# Editing a minibinder against an Acinetobacter DUF4411 family protein

The target was a DUF4411 family protein from Acinetobacter.

Target sequence: MIKISLDTNAILDFCYRNYPEQIFKEVWSSLESSRLANQVKFYMCEAVLLETEQKIADYNYDESIFHAFLDRFCVHKIKPNEHGASVLGLKQELLKYNASKNSHHVTKDNYADLDVVSLAHHYGTDACVITCEQRNPFLNWDAKSQGHNMKVPNICEKLNIECGNWSYLFSKLGFSF

Starting binder sequence: MPHPEYSADDHAWIARMQARLLALNQRIEAGGAGAAEARREFNRLFLEYLRELDRREARRAAR

A model of the two together, with the target as the first chain:
């Protein structure tokens, strides 16, 4: 059973941009069947919920689609006090590297990325972050100027946390479309 | 609504592919003589869609 920590843009990509249910009914039903079979469980930290709701409003998306996503996949909403000590610990570990000192992912107070990573870290080796970001293979962790080029998969790799996109998860669950 | 990192070409390609997949899905749901063929074409086109989404995502990350 894989425990998924959901990134905001991954939710928006699934629901609205890349896999809208009206077109991709089998994607939604296959993923729902995997959840019902306890092959996967979905988790969303409160920071992601708030950010997702704000972006849905900003982009004038239909919020009922997001609510259907939450209901069909039984997404667990996780409050800060359930993983907050892990967020602080990870931030301090990452700040040992110069690139982190100039990274929005690490330093911005209202940015959800460390909450997403922290939730996966809390669940351990069974956890995976799902994001639409790609690892920057040329990131120099010692260079402060490189902080702007840091991506969520870079952070996951540094912290030994599994990370992928939706296509990665579909393959891992054995979907054959 | 556009993904903030997608190019105009990415948006146009996604819209075209989704329109084709939607039309096939409607033929599948209507049933009748063409539904099985529409299902086979949907599956072929969907695999192409998944592969190309990944290629475009990787291309954007490399910039």
């Amino acid at each position: 059973m894989i425990k998924i920590s959901l990134d905001t843009n991954a939710i928006l990509d699934f629901c609205y941009r890349n896999y809208p249910e009206q077109i991709f009914k089998e994607v939604w039903s296959s993923l729902e069947s995997s959840r019902l079979a306890n092959q996967v469980k979905f988790y969303m930290c409160e920071a992601v919920l708030l950010e997702t709701e704000q972006k849905i409003a900003d982009y004038n998306y239909d919020e009922s689609i997001f609510h259907a996503f939450l209901d069909r996949f039984c997404v667990h909403k996780i409050k800060p006090n359930e993983h907050g000590a892990s967020v602080l610990g990870l931030k301090q570990e990452l700040l040992k590297y110069n690139a982190s000192k100039n990274s929005h992912h690490v330093t911005k107070d209202n940015y959800a990325d460390l909450d997403v990573v922290s939730l996966a870290h809390h669940y351990g080796t069974d956890a995976c972050v799902i994001t639409c970001e790609q690892r920057n293979p040329f990131l120099n962790w010692d260079a402060k100027s490189q902080g702007h080029n840091m991506k969520v998969p870079n952070i996951c790799e540094k912290l030994n946390i599994e990370c992928g996109n939706w296509s990665y998860l579909f393959s891992k669950l054995g979907f054959s479309f | 609504m556009p993904h903030p990192e997608y190019s105009a070409d990415d948006h146009a390609w996604i819209a075209r592919m989704q329109a084709r997949l939607l039309a096939l899905n409607q033929r599948i749901e209507a049933g009748g003589a063409g539904a099985a063929e529409a299902r086979r074409e949907f599956n072929r086109l969907f695999l192409e869609y998944l592969r190309e989404l990944d290629r475009r995502e990787a291309r954007r990350a490399a910039r």

All structures were computed, and every outcome came from comparing predictions, not measurements.

## Trial 1: Y6→F and F46→Y

With Y6→F in the N-terminal loop and F46→Y in helix 2, the binder scored far below the starting design, which remained the current lead. Removing the hydroxyl at position 6 cost a hydrogen bond to target N18. Binder F46 had rested against target F24, V27 and F177, whereas tyrosine kept only F24, and the pose shifted. A hydroxyl may be poorly suited to that nonpolar patch, though either edit could explain the drop.

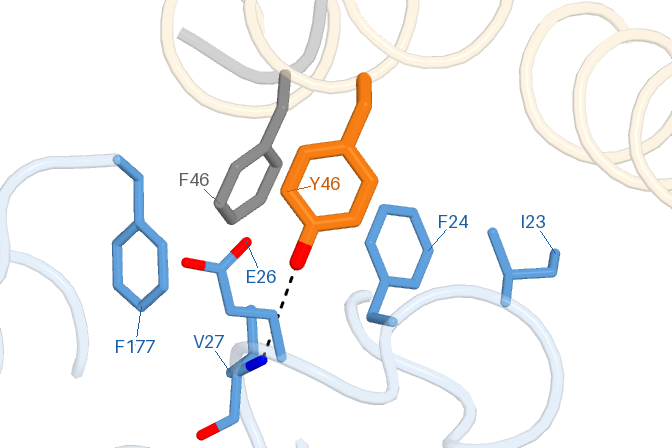
F46→Y, with the old side chain in gray, the new one in orange, and target F24, V27 and F177 in blue. Here and below, any dashes link polar atoms that lie close in one sampled model; the text follows the consensus of the predictions, so the two can differ.

## Trial 2: F46→R and E57→Y

Predicted affinity decreased with F46→R and E57→Y, both in helix 2. Arginine still lay against target F24 and F177 and bonded to the F177 backbone, but lost V27. Binder Y57 exchanged glutamate's hydrogen bonds to target Q134 and N165 for contact with C132, and the binder shifted. The new interactions apparently did not make up for the old.

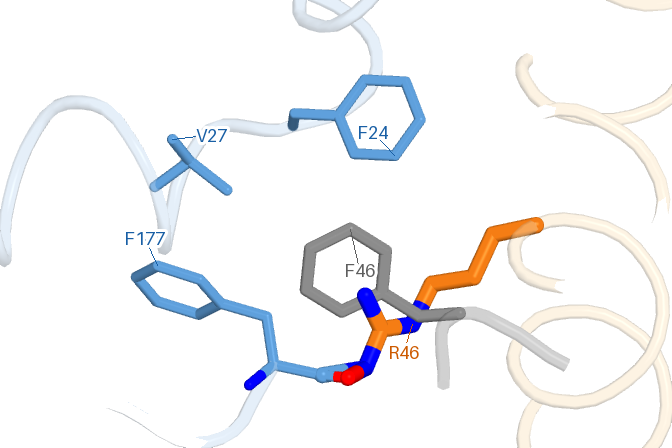
F46→R beside target F24, V27 and F177.

## Trial 3: L50→Y and A62→R

The helix 2 edits L50→Y and A62→R ranked higher, and both entered the current lead. Leucine had touched target Y19; tyrosine instead lay against S167 and F170 and hydrogen-bonded to S167. Binder E57 lost its hold on target Q134. Position 62 had no lasting target contact before or after, so tyrosine's combination of ring and hydroxyl was the likelier contributor, although it was not tested alone.

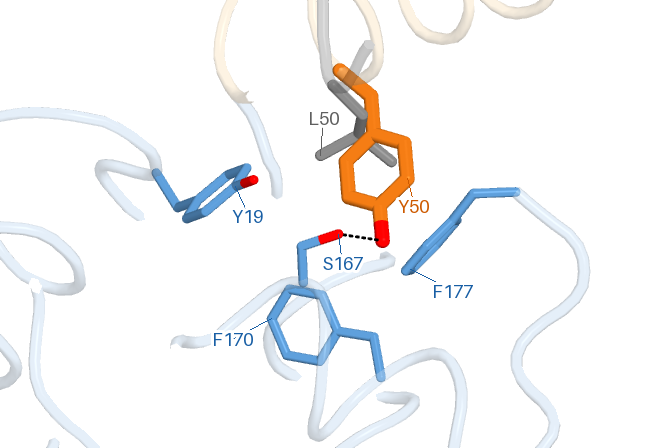
L50→Y among target Y19, S167, F170 and F177.

## Trial 4: I14→V and Y49→K

Combining I14→V in helix 1 with Y49→K in helix 2 sharply decreased predicted affinity. Binder Y49 had contacted target F24 and hydrogen-bonded to the N18 backbone, while binder I14 only grazed target R17 and N18. The variant adopted a different pose, with lysine against target D109 and valine just reaching it. Losing the tyrosine plausibly removed an anchor for the original arrangement.

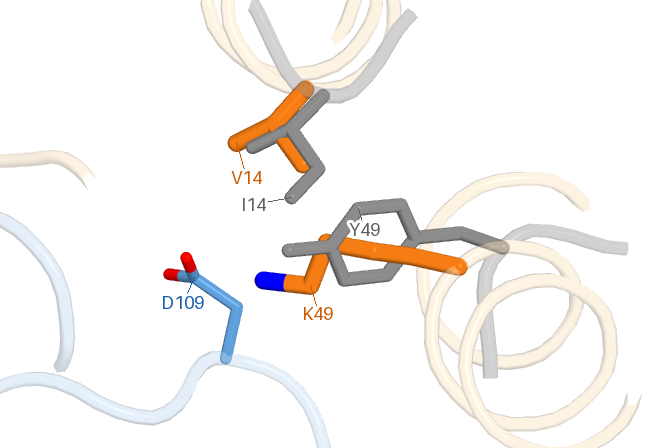
Y49→K and I14→V near target D109, with the old binder overlaid on the new pose.

## Trial 5: H3→N and Y50→L

The loop edit H3→N and the reversion Y50→L together scored below the current lead. Asparagine kept histidine's hydrogen bond to target D13 and still touched R17, but lost the R17 bond and the contacts with N9 and C132. Leucine returned to target Y19, leaving S167 and F170. Binder E57 regained target Q134, apparently without offsetting these losses.

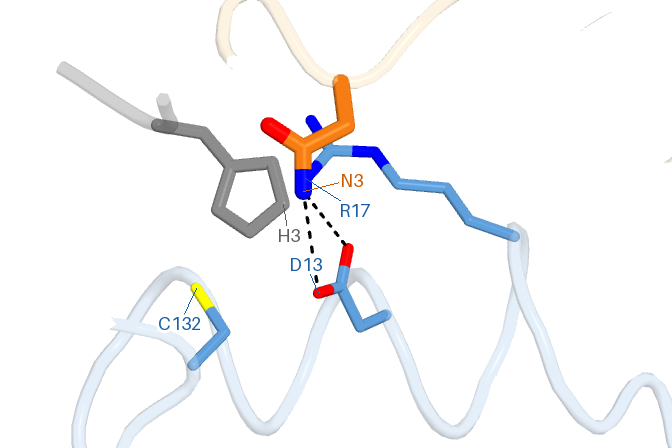
H3→N near target D13, R17 and C132, with the old binder overlaid on the new pose.

## Trial 6: P4→M and L53→Q

A variant carrying P4→M in the loop and L53→Q in helix 2 ranked far lower. Methionine brushed target N9, where proline had made no stable contact. Glutamine replaced leucine's packing against target N18 and Y19 with a bond to the R17 backbone. The pose shifted, and binder Q18 and L21 both lost target F24, suggesting that the new hydrogen bond came at the expense of the wider fit.

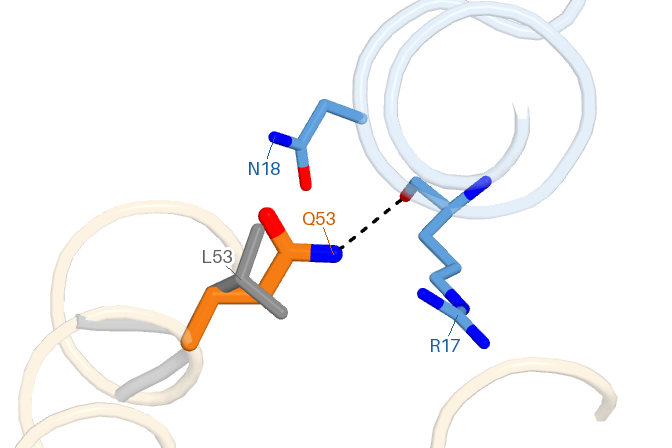
L53→Q near target R17 and N18, with the old binder superimposed on the new pose.

## Trial 7: P2→V and L53→K

Together, P2→V in the loop and L53→K in helix 2 were expected to hurt binding. Position 2 gained a backbone hydrogen bond to target R17, and lysine preserved the contacts with target N18 and Y19. However, binder Y50 lost its bond to target S167. That loss, or the cost of putting a charge in leucine's place, may explain the decline.

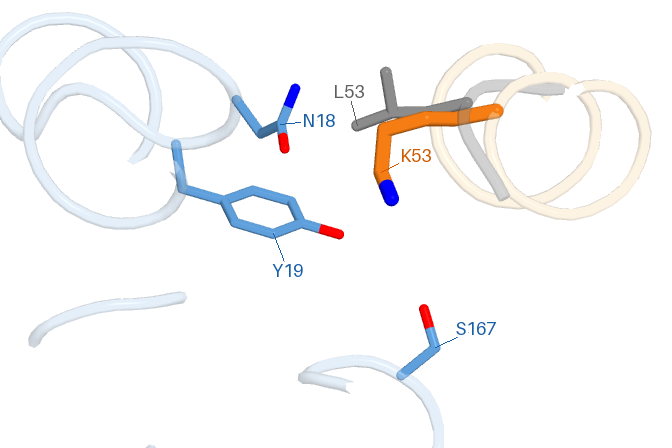
L53→K beside target N18, Y19 and S167.

## Trial 8: Q18→T and L47→V

Predicted affinity decreased steeply with Q18→T in helix 1 and L47→V in helix 2. Binder Q18 had bonded to the backbone of target R17 while nestling against P20, I23 and F24; binder L47 only skimmed target F177. The variant could not be placed reliably, so its contacts were unknown. Threonine may have been too short to do glutamine's job.

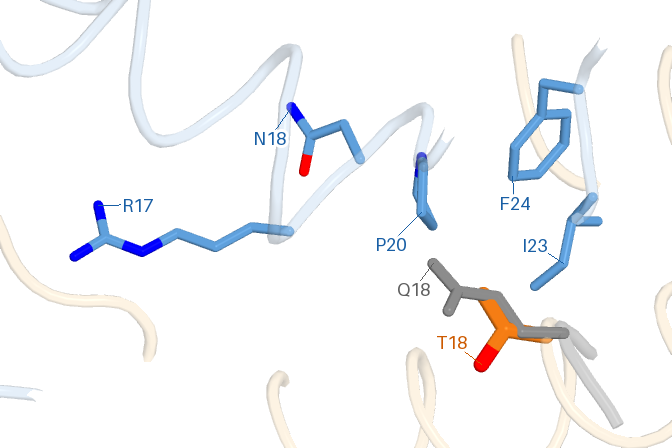
Q18→T with target R17, P20, I23 and F24.

## Trial 9: W13→F and Y50→L

Pairing W13→F in helix 1 with Y50→L in helix 2 ranked lower than the current lead. Neither residue at position 13 consistently touched the target. Leucine contacted target Y19 and F170 but lacked the hydrogen bond to S167. As in trial 5, the result pointed toward a preference for tyrosine at position 50, though an indirect effect of the other edit remained possible.

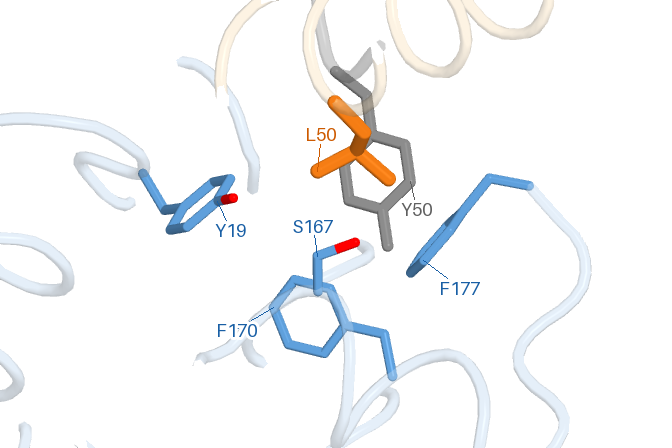
Y50→L among target Y19, S167, F170 and F177.

## Trial 10: H3→N and Q18→N

With H3→N in the loop and Q18→N in helix 1, the design scored far below the current lead. Binder N3 retained only target N9. Binder N18 retained only target I23, losing P20, F24 and the bond to the R17 backbone. Asparagine carries glutamine's amide on a chain one carbon shorter, so reach probably mattered at position 18.

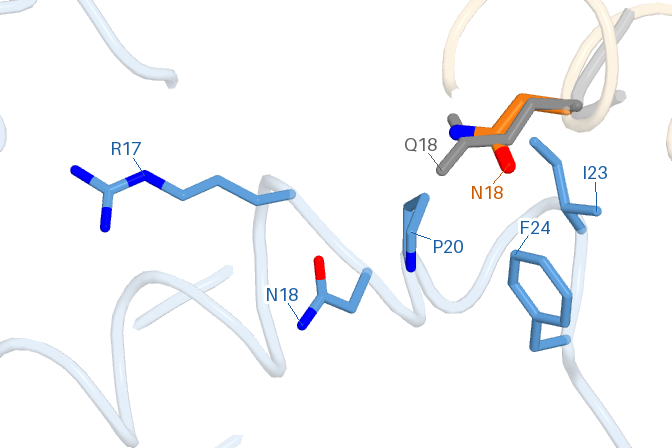
Q18→N with target R17, P20, I23 and F24.

## Trial 11: N25→S and L53→Q

The combination of N25→S in helix 1 and L53→Q in helix 2 was expected to hurt binding greatly. Serine bonded to the target backbone at Q22 instead of I23. Glutamine made only glancing contact with target N18 and Y19, and binder D54 lost its bond to target N165. Both variants containing Q53 had thus fallen heavily, consistent with a need for close nonpolar packing there.

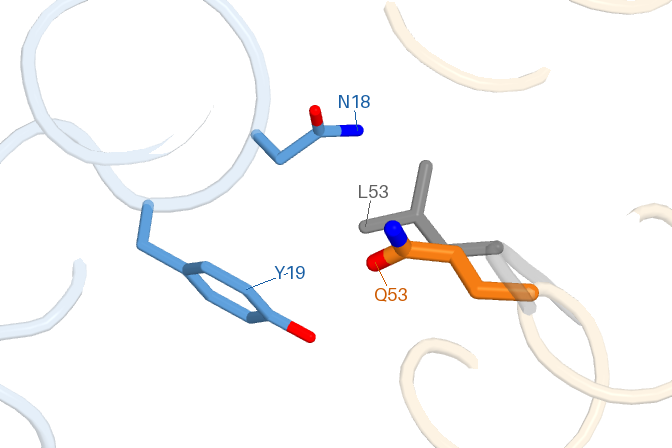
L53→Q beside target N18 and Y19.

## Trial 12: L53→F and A58→L

The helix 2 edits L53→F and A58→L ranked much lower. Position 58 remained at the fringe of target Q134. Phenylalanine kept target N18 but lost Y19, while nearby binder Y50 lost its bond to target S167 and its contact with F170. Hydrophobicity alone seemed insufficient at position 53, where a bulky ring may have disturbed its neighbor.

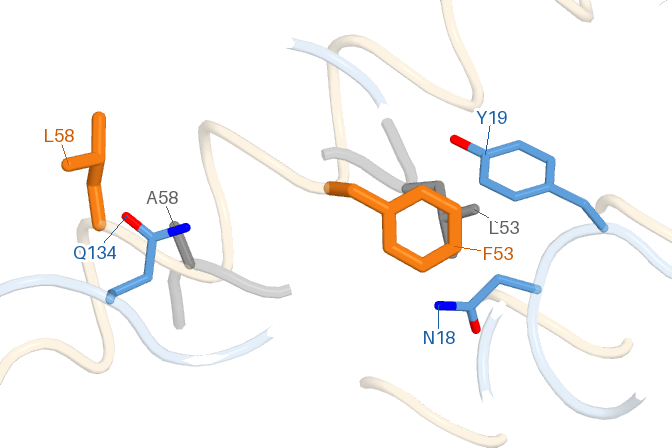
L53→F and A58→L with target N18, Y19 and Q134.

## Trial 13: I14→N and L47→F

Introducing I14→N in helix 1 and L47→F in helix 2 decreased predicted affinity. Asparagine formed a hydrogen bond to the backbone of target R17, a residue that isoleucine had only grazed. Position 47 lost its faint contact with target F177. These small changes did not clearly explain the result.

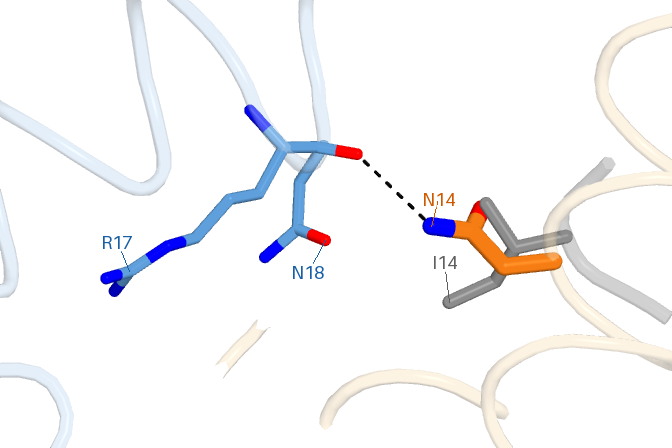
I14→N beside target R17 and N18.

## Trial 14: H3→N and N25→F

Predicted affinity increased with H3→N in the loop and N25→F in helix 1, and this variant became the current lead. Phenylalanine gave up a bond to the backbone of target I23 and settled against K25 and E26, whose side chains offer nonpolar carbon beneath their charged tips. Binder N3 kept only target N9.

Elsewhere, binder E5 and F46 gained contacts with target Y59 and Y19, respectively. Binder E29 lost its salt bridge to target K25, and binder Y50 its bond to the side chain of target S167. Since H3→N had also appeared in lower-ranking variants, F25 was the more plausible source of the gain, but no trial isolated it.

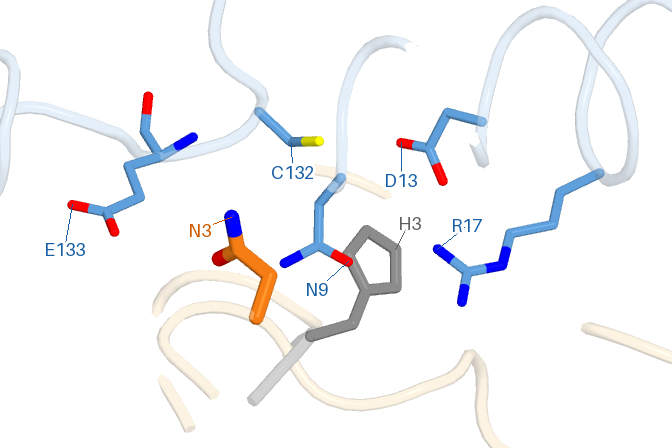
H3→N among target N9, D13, R17 and C132.

## Trial 15: D54→N and E57→G

The design with D54→N and E57→G in helix 2 scored far below the current lead. Binder D54 had hydrogen-bonded to target N165 and S167. Binder E57 had bonded to target N165 and touched C132, despite lying near the similarly charged D13. No dependable pose emerged for the variant. Disruption of this polar network, or loosening of the helix by glycine, could have been responsible.

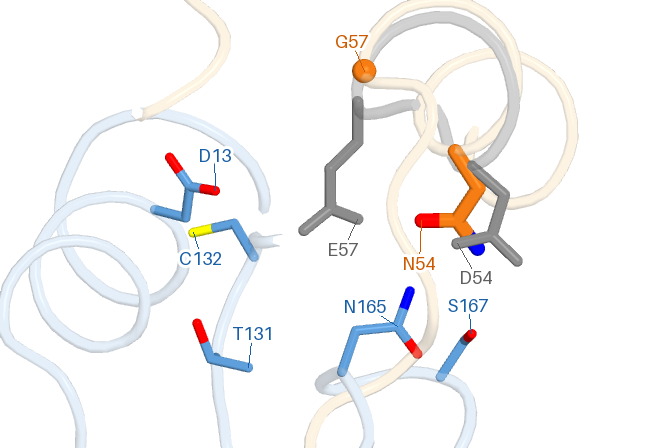
D54→N and E57→G near target D13, C132, N165 and S167, with the variant overlaid on the earlier design's pose.

## Trial 16: Q18→A and L22→Y

A large decrease in predicted affinity followed Q18→A and L22→Y in helix 1. Tyrosine contacted target I23, as leucine had. Alanine scarcely reached I23 and lost target P20, F24 and the R17 backbone bond. This suggested, as had threonine and asparagine, that shorter residues could not replace binder Q18.

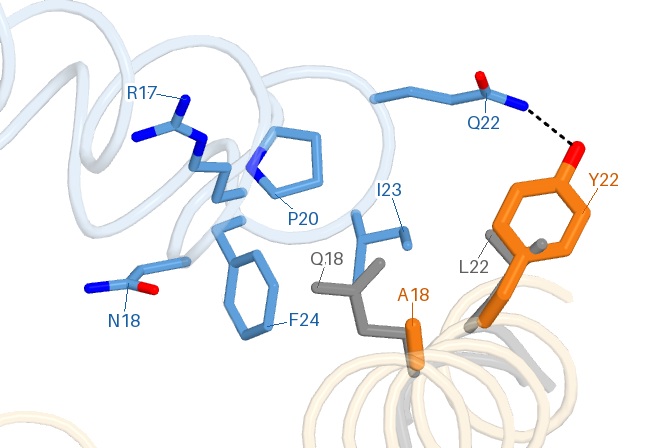
Q18→A and L22→Y with target R17, P20, I23 and F24.

## The final design: H3→N, N25→F, L50→Y and A62→R

The best design came from trial 14 and included the edits of trial 3. It ranked far higher than the starting binder, and its interface was predicted with confidence.

Final binder sequence: MPNPEYSADDHAWIARMQARLLALFQRIEAGGAGAAEARREFNRLFLEYYRELDRREARRARR

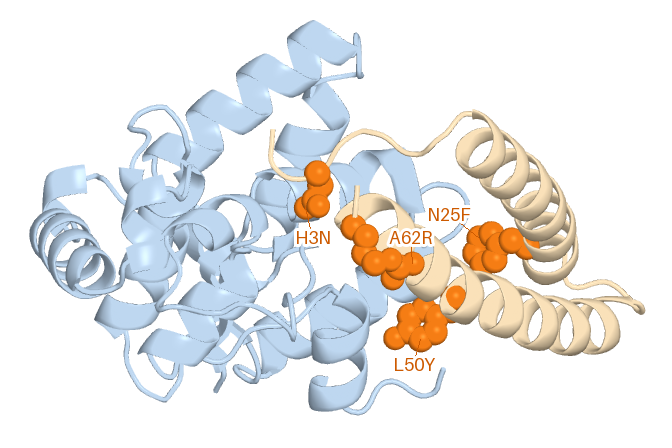
The final complex, with the target in pale blue, the binder in pale orange and side chains that differ from the start as orange spheres.

## What the predictions favor

Because edits came in pairs, preferences at single positions remained inferences. The predictions favored a binder that covered target I23, F24, V27 and F177 with nonpolar side chains, supplied by L21, L22 and F46. Alongside these, they favored residues able both to pack and to hydrogen-bond: glutamine at 18, reaching the backbone of target R17; tyrosine at 49, reaching that of target N18; and tyrosine at 50, against target S167 and F170.

Leucine at 53 suited target N18 and Y19, and phenylalanine at 25 appeared to suit target K25 and E26. Acidic residues at 54 and 57 maintained the polar network around target N165.

The predictions disfavored designs that shortened binder Q18, put a hydroxyl or charge at 46, replaced Y49 with lysine, or removed both acids at 54 and 57. Polar, charged and aromatic replacements for L53 all accompanied lower rankings, and a new hydrogen bond was no assurance of higher predicted affinity when existing packing was lost.